The target is a phosphohistidine phosphatase from Alphaproteobacteria.

Target sequence: MKTLILLRHAKSGWDDSVARDFDRPLNPKGKRAGRTVGQHMRTQGLRFDAAVASPAVRVVETLAQVADGYGHAIDPAWDRRIYLASASTLLDVVQDADDSAESLLLAGHNPGLEDLVLLLVPDRTDDAERDKVEEKFPTASLAVLRFDADHWFDISEGSGTLTRFVRPRDLDATLGPDA

Starting minibinder sequence: VTIERFEEIIRDYIRRLEGSLRVFGERLEELLAKAKAEGEVTDEIIEDLRSIIEGNLEDIIETSAEAILQVENS

In silico complex, binder last:
């Protein structure tokens, strides 16, 4: 059994002093959302054995806020392949994970994260949570996927179950609306 | 990048932009309905507008940057 936790970075700011997309920081609402999602992870008992993340500033800052709410440090392996990655590249990153980890946190960007969920979870007419992801995977949203697999390398298209999809507005209405 | 791959990337990009615009429009219509129900444009309504616009811009930026990288890396 393998568990994949997907986290989209929180809401970023617009600042004339920042020249590159890579360097855009979180805005104040994004910081609140990150902390709130972290608190949710703690109260639900979500755990992970390993973490990999995009080194973009907004992802670094998201994980700092999530760690604050979670109550534990999050020390990811920073993997530049995740920065604005396609779903296929993200799947390569997931498939490279050490099998000693039963649960993996991956923090990154859209549209690759949304596409990865839709690639791994079969399209069923009665899957309301998958339908929510297909409509929109907002910043600071969390998706939990489970796989009946012994090895990360064996995770493939349609092999997963979406067990949880949480948006910041689901946790605190003042963190919405999302568009 | 092959022409076939380029076409695939562009068509997917167009589809994503269309989807993003649809969700954005829906959120704006909901906000307008909220303002009408309250009978005024409150500070909360203005903050909701900012949130919707900022979310849409983030999606466009990330979708656009990812499409360019797919072309460059194909």
């Amino acid at each position: 059994m393998k568990t994949l936790i997907l986290l989209r970075h929180a809401k970023s700011g617009w600042d004339d002093s920042v020249a590159r997309d890579f360097d855009r920081p979180l805005n104040p609402k994004g910081k609140r959302a990150g902390r709130t999602v972290g608190q949710h992870m703690r109260t639900q008992g979500l755990r992970f054995d390993a973490a990999v993340a995009s080194p973009a500033v907004r992802v670094v800052e998201t994980l700092a806020q999530v760690a604050d709410g979670y109550g534990h440090a999050i020390d990811p392996a920073w993997d530049r392949r995740i920065y604005l990655a396609s779903a296929s590249t993200l799947l390569d990153v997931v498939q490279d994970a050490d099998d000693s980890a039963e649960s993996l946190l991956l923090a990154g960007h859209n549209p690759g994260l949304e596409d990865l969920v839709l690639l791994l979870v079969p399209d069923r007419t009665d899957d309301a949570e998958r339908d929510k992801v297909e409509e929109k995977f907002p910043t600071a949203s969390l998706a939990v996927l489970r796989f009946d697999a012994d090895h990360w390398f064996d995770i493939s298209e349609g092999s997963g179950t979406l067990t949880r999809f949480v948006r910041p507005r689901d946790l605190d209405a003042t963190l919405g609306p999302d568009a | 990048v092959t022409i076939e791959r380029f076409e695939e990337i562009i068509r997917d990009y167009i589809r994503r932009l269309e989807g993003s615009l649809r969700v954005f429009g829906e959120r704006l219509e909901e906000l307008l309905a909220k303002a009408k129900a309250e009978g005024e444009v409150t500070d909360e309504i203005i903050e909701d507008l900012r949130s919707i616009i900022e979310g849409n811009l983030e999606d466009i930026i990330e979708t656009s940057a990812e499409a360019i990288l797919q072309v460059e890396n194909s």

All structures and binding effects described here were computed, and none was measured.

The first variant changed binder Arg27 to Lys and Glu62 to Ile, and ranked far lower than the template (the best design so far, here the starting sequence). Arg27, on helix 1, had formed a salt bridge with target Glu135 and a hydrogen bond to the Asp178 backbone. Glu62, on helix 2, had paired with target Arg8 and Arg58 and hydrogen-bonded to His9, His109 and the Asn110 backbone. The variant could not be placed reliably on the target. Putting a hydrocarbon into that polar, positively charged pocket was a likely cause, although the two edits were not separated here.

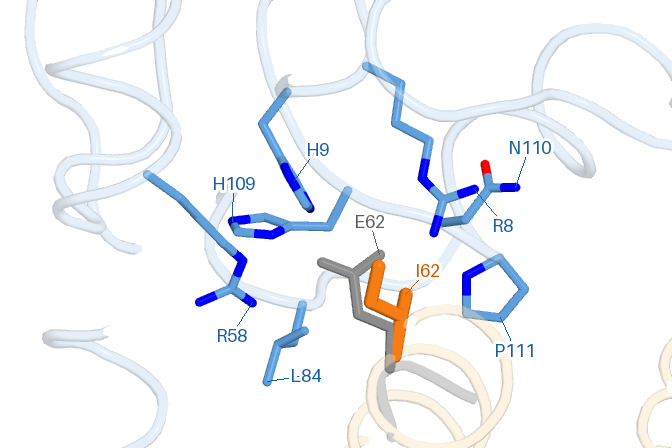
Glu62 to Ile laid onto the template's pose, with the old side chain in gray, the new one in orange and target residues including Arg8, His9, Arg58 and His109 in blue. In every panel, a dashed line is a polar contact in that particular model; the text follows the consensus of the predictions, so the two can differ.

Changing Gly55 to Leu and Asn56 to Ser, both on binder helix 2, was predicted to weaken binding severely. Gly55 had only grazed target Lys11, Lys136 and Ala179, and Asn56 had brushed Ala179. No dependable bound arrangement emerged. Leucine may have crowded a place where the helix passed close to the target, but such faint contacts could not establish which edit did the damage.

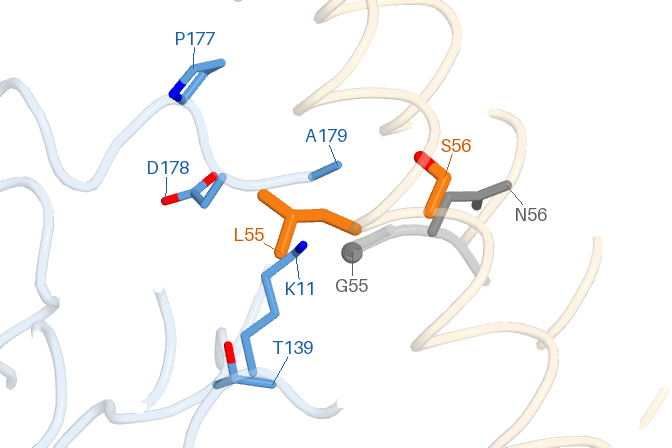
Gly55 to Leu and Asn56 to Ser, with target Lys11, Thr139, Pro177, Asp178 and Ala179.

Binder Glu62 to Arg was predicted to destabilize the complex greatly. This reversed the charge of a side chain that had been salt-bridged to target Arg8 and Arg58, and the binder's placement became uncertain. Arginine is long and can make hydrogen bonds, but here it would presumably be repelled by the same residues that attracted glutamate.

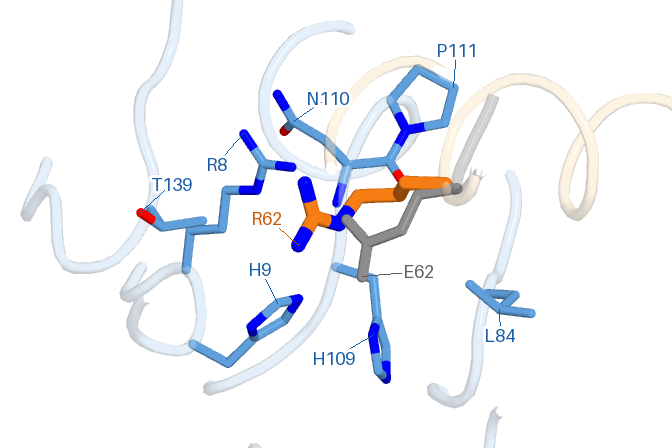
Glu62 to Arg superimposed on the template's pose, with target Arg8, His9, His109 and Asn110.

Thr42 to Ser, in a binder loop, was predicted to be harmless but no improvement. Neither residue kept up any contact with the target, so removing a methyl group had little apparent bearing on the interface. The template kept threonine.

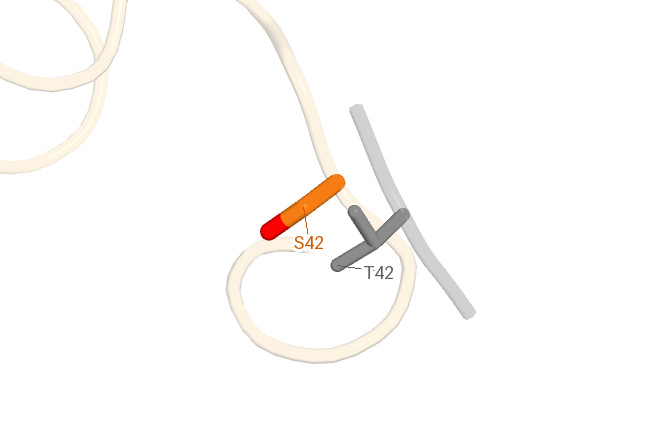
Thr42 to Ser, with no target residue near enough to be drawn.

With Glu54 to Val on helix 2, the binder ranked far lower. The glutamate had made only marginal contact with target Lys11 and Asn27, so the contacts did not explain why the variant lacked a convincing binding mode. Valine is branched close to the backbone and suits a helix less well than glutamate, which is one possibility. A loss of longer-range attraction to the target's basic residues is another.

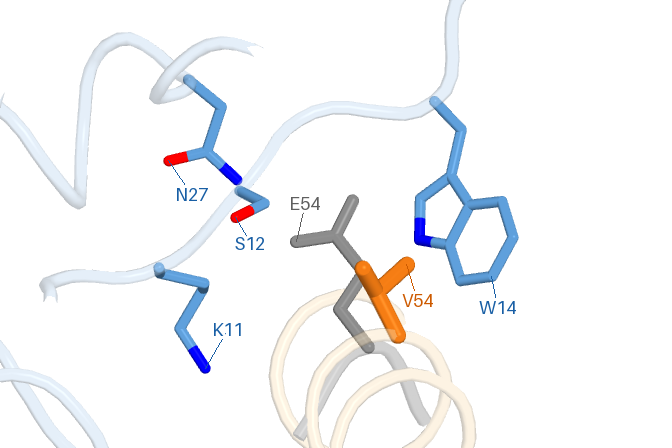
Glu54 to Val laid onto the template's pose, with target Lys11, Ser12, Trp14 and Asn27.

Binder Asn56 to Asp together with Ile61 to Glu was expected to leave affinity about unchanged. Position 56 stayed at the fringe of target Ala179. Position 61, also on helix 2, traded packing against target Trp14 for a salt bridge with Arg24, while binder Glu58 picked up contacts with the target's Ser12 backbone and Thr139. The gains may have simply offset the lost hydrophobic contact. Neither edit was carried forward.

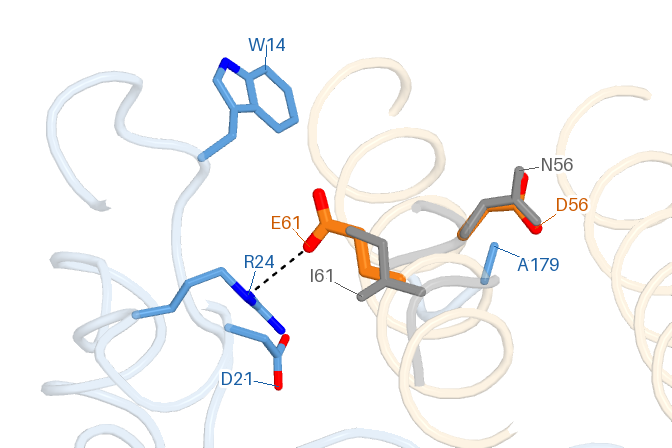
Ile61 to Glu and Asn56 to Asp, with target Trp14, Asp21, Arg24 and Ala179.

Ile61 to Tyr ranked about level with the template. The binder's new ring still lay against target Trp14 and also reached Asp21. Elsewhere, binder Glu58 gained contact with target Trp14, and binder Glu66 with target Ser86. Position 61 seemed to accept quite different side chains without rewarding the extra contact, and isoleucine stayed.

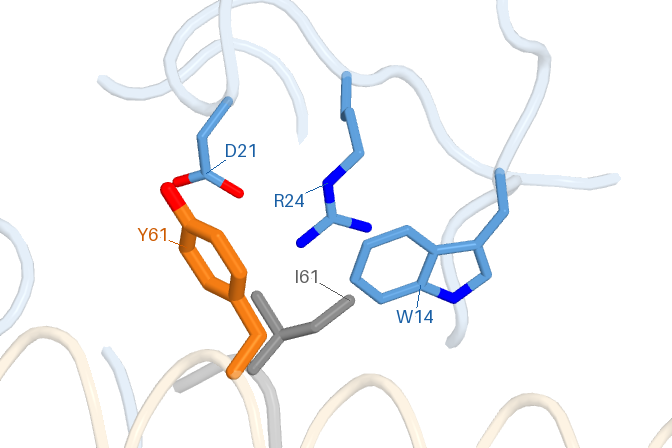
Ile61 to Tyr, with target Trp14, Asp21 and Arg24.

The pairing of binder Gly19 to Lys and Leu69 to His was predicted to strengthen binding. Gly19, on helix 1, had made no lasting contact, whereas lysine reached target Glu114 for a salt bridge, hydrogen-bonded to the backbone of Glu134 and Glu135, and rested against Glu135. On helix 2, His69 kept leucine's contact with target Leu84 and added packing and a backbone hydrogen bond with Tyr83. Binder Glu58 and Glu62 also rearranged their contacts, with Glu58 giving up its salt bridge to target Arg58 and engaging Ser12 and Thr139. A positive charge beside an acidic patch and a polar ring beside accessible backbone both made chemical sense, so neither could be given sole credit. This variant became the template.

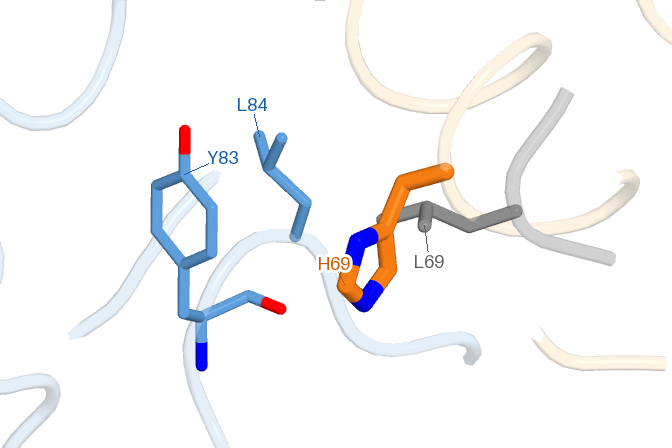
Leu69 to His, with target Tyr83 and Leu84.

Val23 to Lys, on binder helix 1, was predicted to be harmful. Valine had scarcely reached target Glu135, and lysine lay against it without forming a salt bridge. Meanwhile binder Glu58 lost its contacts with the target's Ser12 backbone and Thr139. The added charge apparently earned too little to make up for that disturbance on the other helix, and the edit was dropped.

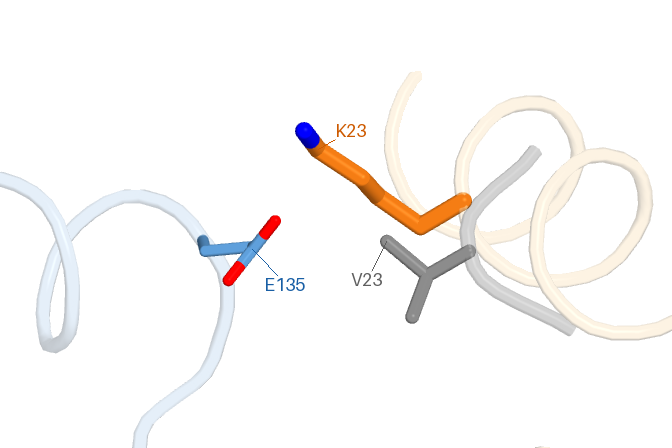
Val23 to Lys, with target Glu135.

Binder Gly55 to Trp was expected to reduce affinity. Where glycine had hardly met the target, tryptophan pressed against Pro138, Thr139, Asp178 and Ala179 and hydrogen-bonded to the Pro177 backbone. Binder Glu62 also regained contact with target Leu84. These additions did not account for the outcome, though fitting so large a ring into a close approach may have introduced strain. Glycine remained in the template.

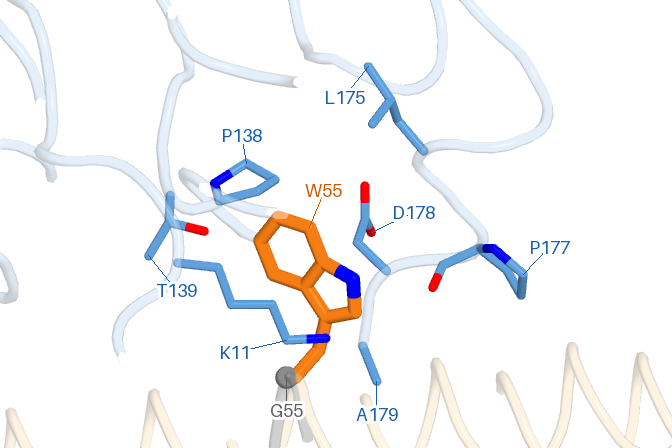
Gly55 to Trp, with target Pro138, Thr139, Pro177, Asp178 and Ala179.

Arg16 to His, on binder helix 1, ranked higher and was carried forward. Both side chains sat against target Pro111, but histidine made a hydrogen bond to Asp115 where arginine had made a salt bridge. That exchange is not an obvious gain. One reading is that the shorter, less flexible histidine satisfied the same partners while giving up less freedom of movement.

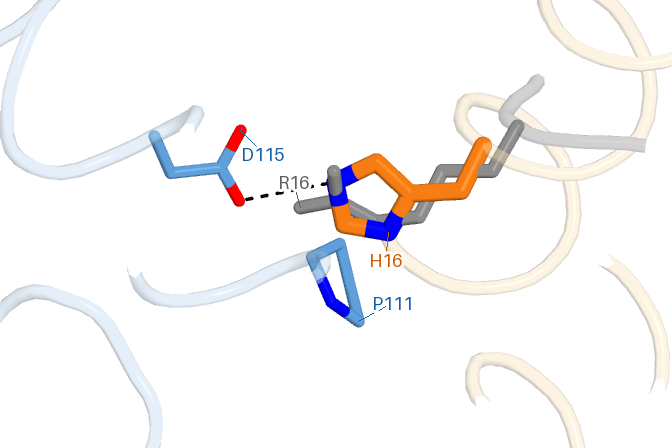
Arg16 to His, with target Pro111 and Asp115.

Combining binder His16 to Leu with Arg27 to Phe was predicted to destabilize the complex. Leucine retained the contact with target Pro111 but could not hydrogen-bond to Asp115. Phenylalanine leaned on target Lys136 and Asp178, without arginine's salt bridge to Glu135 or its hydrogen bond to the Asp178 backbone. Among other shifts, binder Ser51 and Glu62 lost hydrogen bonds to the target backbone, although Ser51 found a new partner in target Asp178. Replacing polar interactions with plain packing probably suited these acidic surroundings poorly, but each edit's share was unknown. Neither was kept.

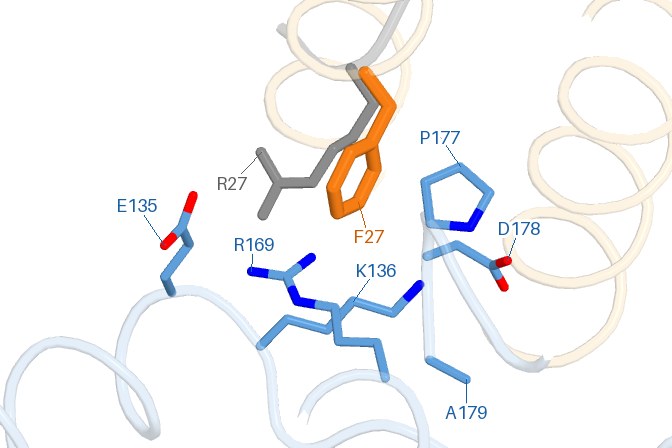
Arg27 to Phe, with target Glu135, Lys136, Arg169 and Asp178.

Binder Glu62 to Ile, this time alone, was expected to reduce affinity sharply. Isoleucine could replace neither the salt bridges to target Arg8 and Arg58 nor the hydrogen bonds to His9, His109 and the Asn110 backbone, and no trustworthy model of the complex resulted. This edit could therefore have been enough to explain the first variant, leaving the effect of binder Arg27 to Lys unresolved.

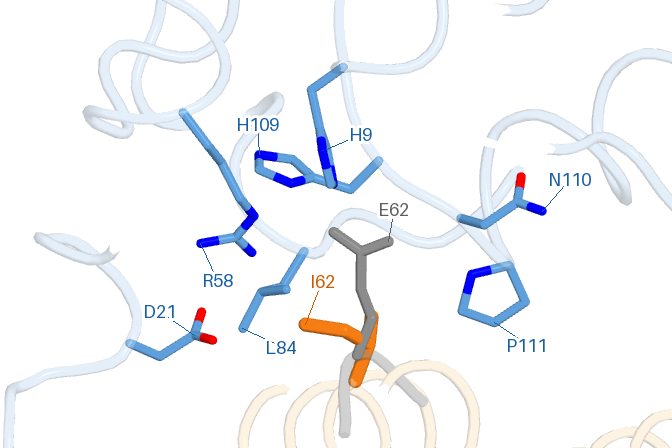
Glu62 to Ile, with target His9, Arg58, His109 and Asn110.

Glu58 to His, one turn away on binder helix 2, was predicted to weaken binding. Glutamate had paired with target Arg24, hydrogen-bonded to both the side chain and backbone of Ser12, and touched Thr139. Histidine merely skimmed target Lys11 and Ser12. In addition, binder Glu62 lost its bond to the target's Asn110 backbone, and binder Asp12 came near the like charge of target Asp115. A mostly neutral ring seemed a poor substitute for a carboxylate here, and the template was unchanged.

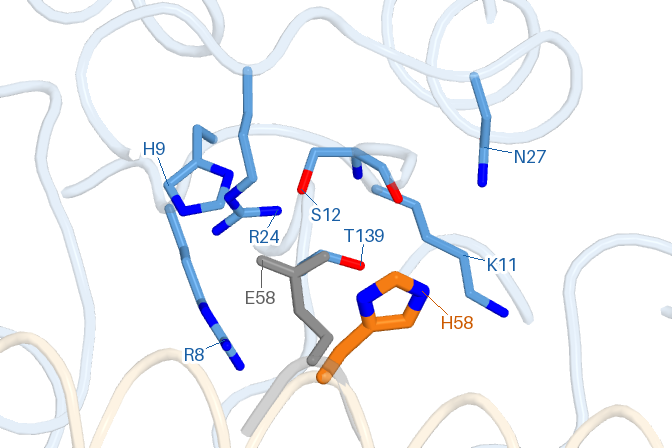
Glu58 to His, with target Lys11, Ser12, Arg24 and Thr139.

A variant with binder Gly55 to Ile and Asp59 to Tyr ranked far lower. Asp59, on helix 2, had formed salt bridges with target Arg8 and Lys136, which tyrosine cannot do, and the variant had no well-defined position on the target. Lost charge pairing, crowding at position 55 or both could have been responsible. Size at 55 was unlikely to be the whole story, since the larger tryptophan alone had cost less.

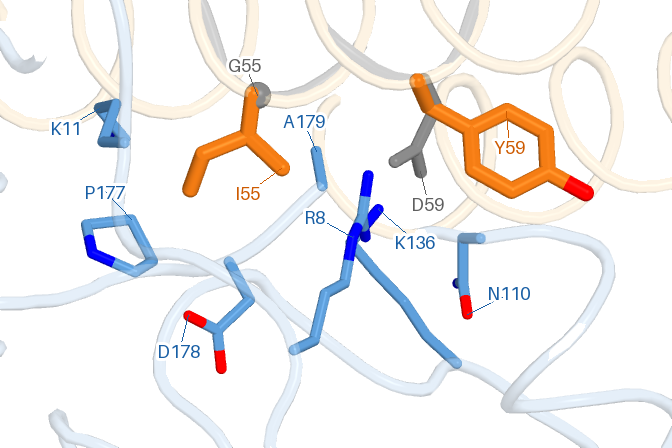
Gly55 to Ile and Asp59 to Tyr overlaid on the template's pose, with target Arg8, Lys11, Lys136 and Ala179.

Glu66 to Tyr, on binder helix 2, was expected to enhance affinity. Glutamate had rested against target Leu84 and Pro111 with no salt bridge to use its charge. Tyrosine kept those contacts and extended across target Ala85 and Ser86, so a broad ring probably matched this largely nonpolar patch better. Binder Ala65 shifted from target Leu84 to Asp21, and binder Asp12 moved near target Asp115, a possible repulsion that did not cancel the gain. The edit joined the template.

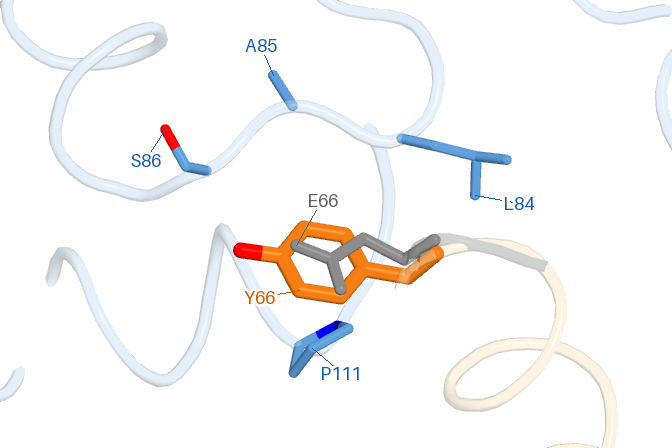
Glu66 to Tyr, with target Leu84, Ala85, Ser86 and Pro111.

Binder Ser51 to Met was predicted to have little effect on binding. Serine, on helix 2, had hydrogen-bonded to target Lys29 and the backbone of Gly176 and Pro177. Methionine gave up those bonds and settled against Gly176 and Pro177 instead, apparently an even trade. Serine was retained.

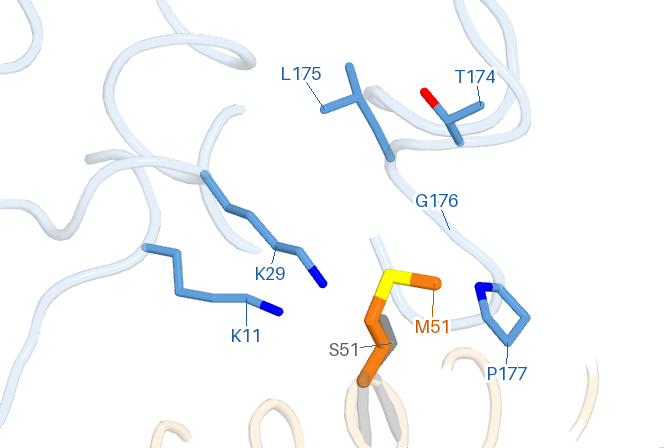
Ser51 to Met, with target Lys29, Gly176 and Pro177.

The best design overall carried Arg16 to His, Gly19 to Lys, Glu66 to Tyr and Leu69 to His. It ranked far higher than the starting sequence, and its interface was predicted with confidence.

Final minibinder sequence: VTIERFEEIIRDYIRHLEKSLRVFGERLEELLAKAKAEGEVTDEIIEDLRSIIEGNLEDIIETSAYAIHQVENS

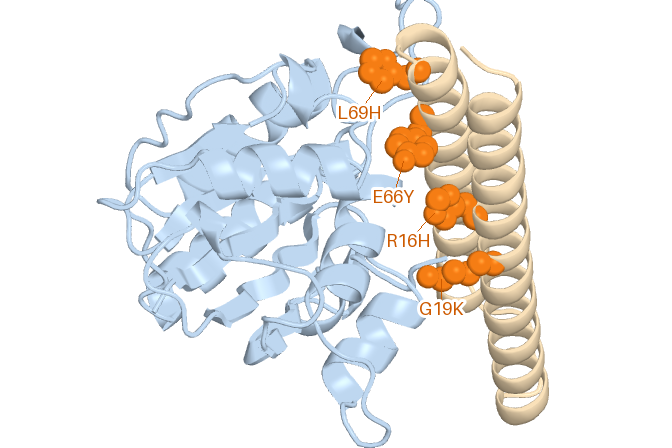
The whole final complex, with the target in pale blue, the binder in pale orange and the side chains that differ from the start as orange spheres.

Against this target, the predictions favored an acidic core on binder helix 2. The clearest requirement was Glu62, facing target Arg8, Arg58, His9 and His109. It was supported by Glu58 against target Arg24 and Ser12, and probably by Asp59 against target Arg8 and Lys136, although Asp59 was never edited alone. Farther along the helix, they favored rings over the target's Tyr83 to Ser86 stretch: tyrosine at 66 and possibly histidine at 69.

On helix 1, the preferred side chains offered hydrogen bonds or salt bridges to the target's acids: histidine at 16 for Asp115, lysine at 19 for Glu114 and arginine at 27 for Glu135. The evidence for binder positions 19, 27 and 69 came only from paired edits. Positions 42, 51 and 61 tolerated the replacements tried.

The predictions argued against a hydrophobic or positive residue at binder position 62, histidine at 58, valine at 54, lysine at 23, bulky replacements for Gly55, and making 16 and 27 both nonpolar. They favored matching each side chain to the charge and space of its patch of target over simply adding contacts.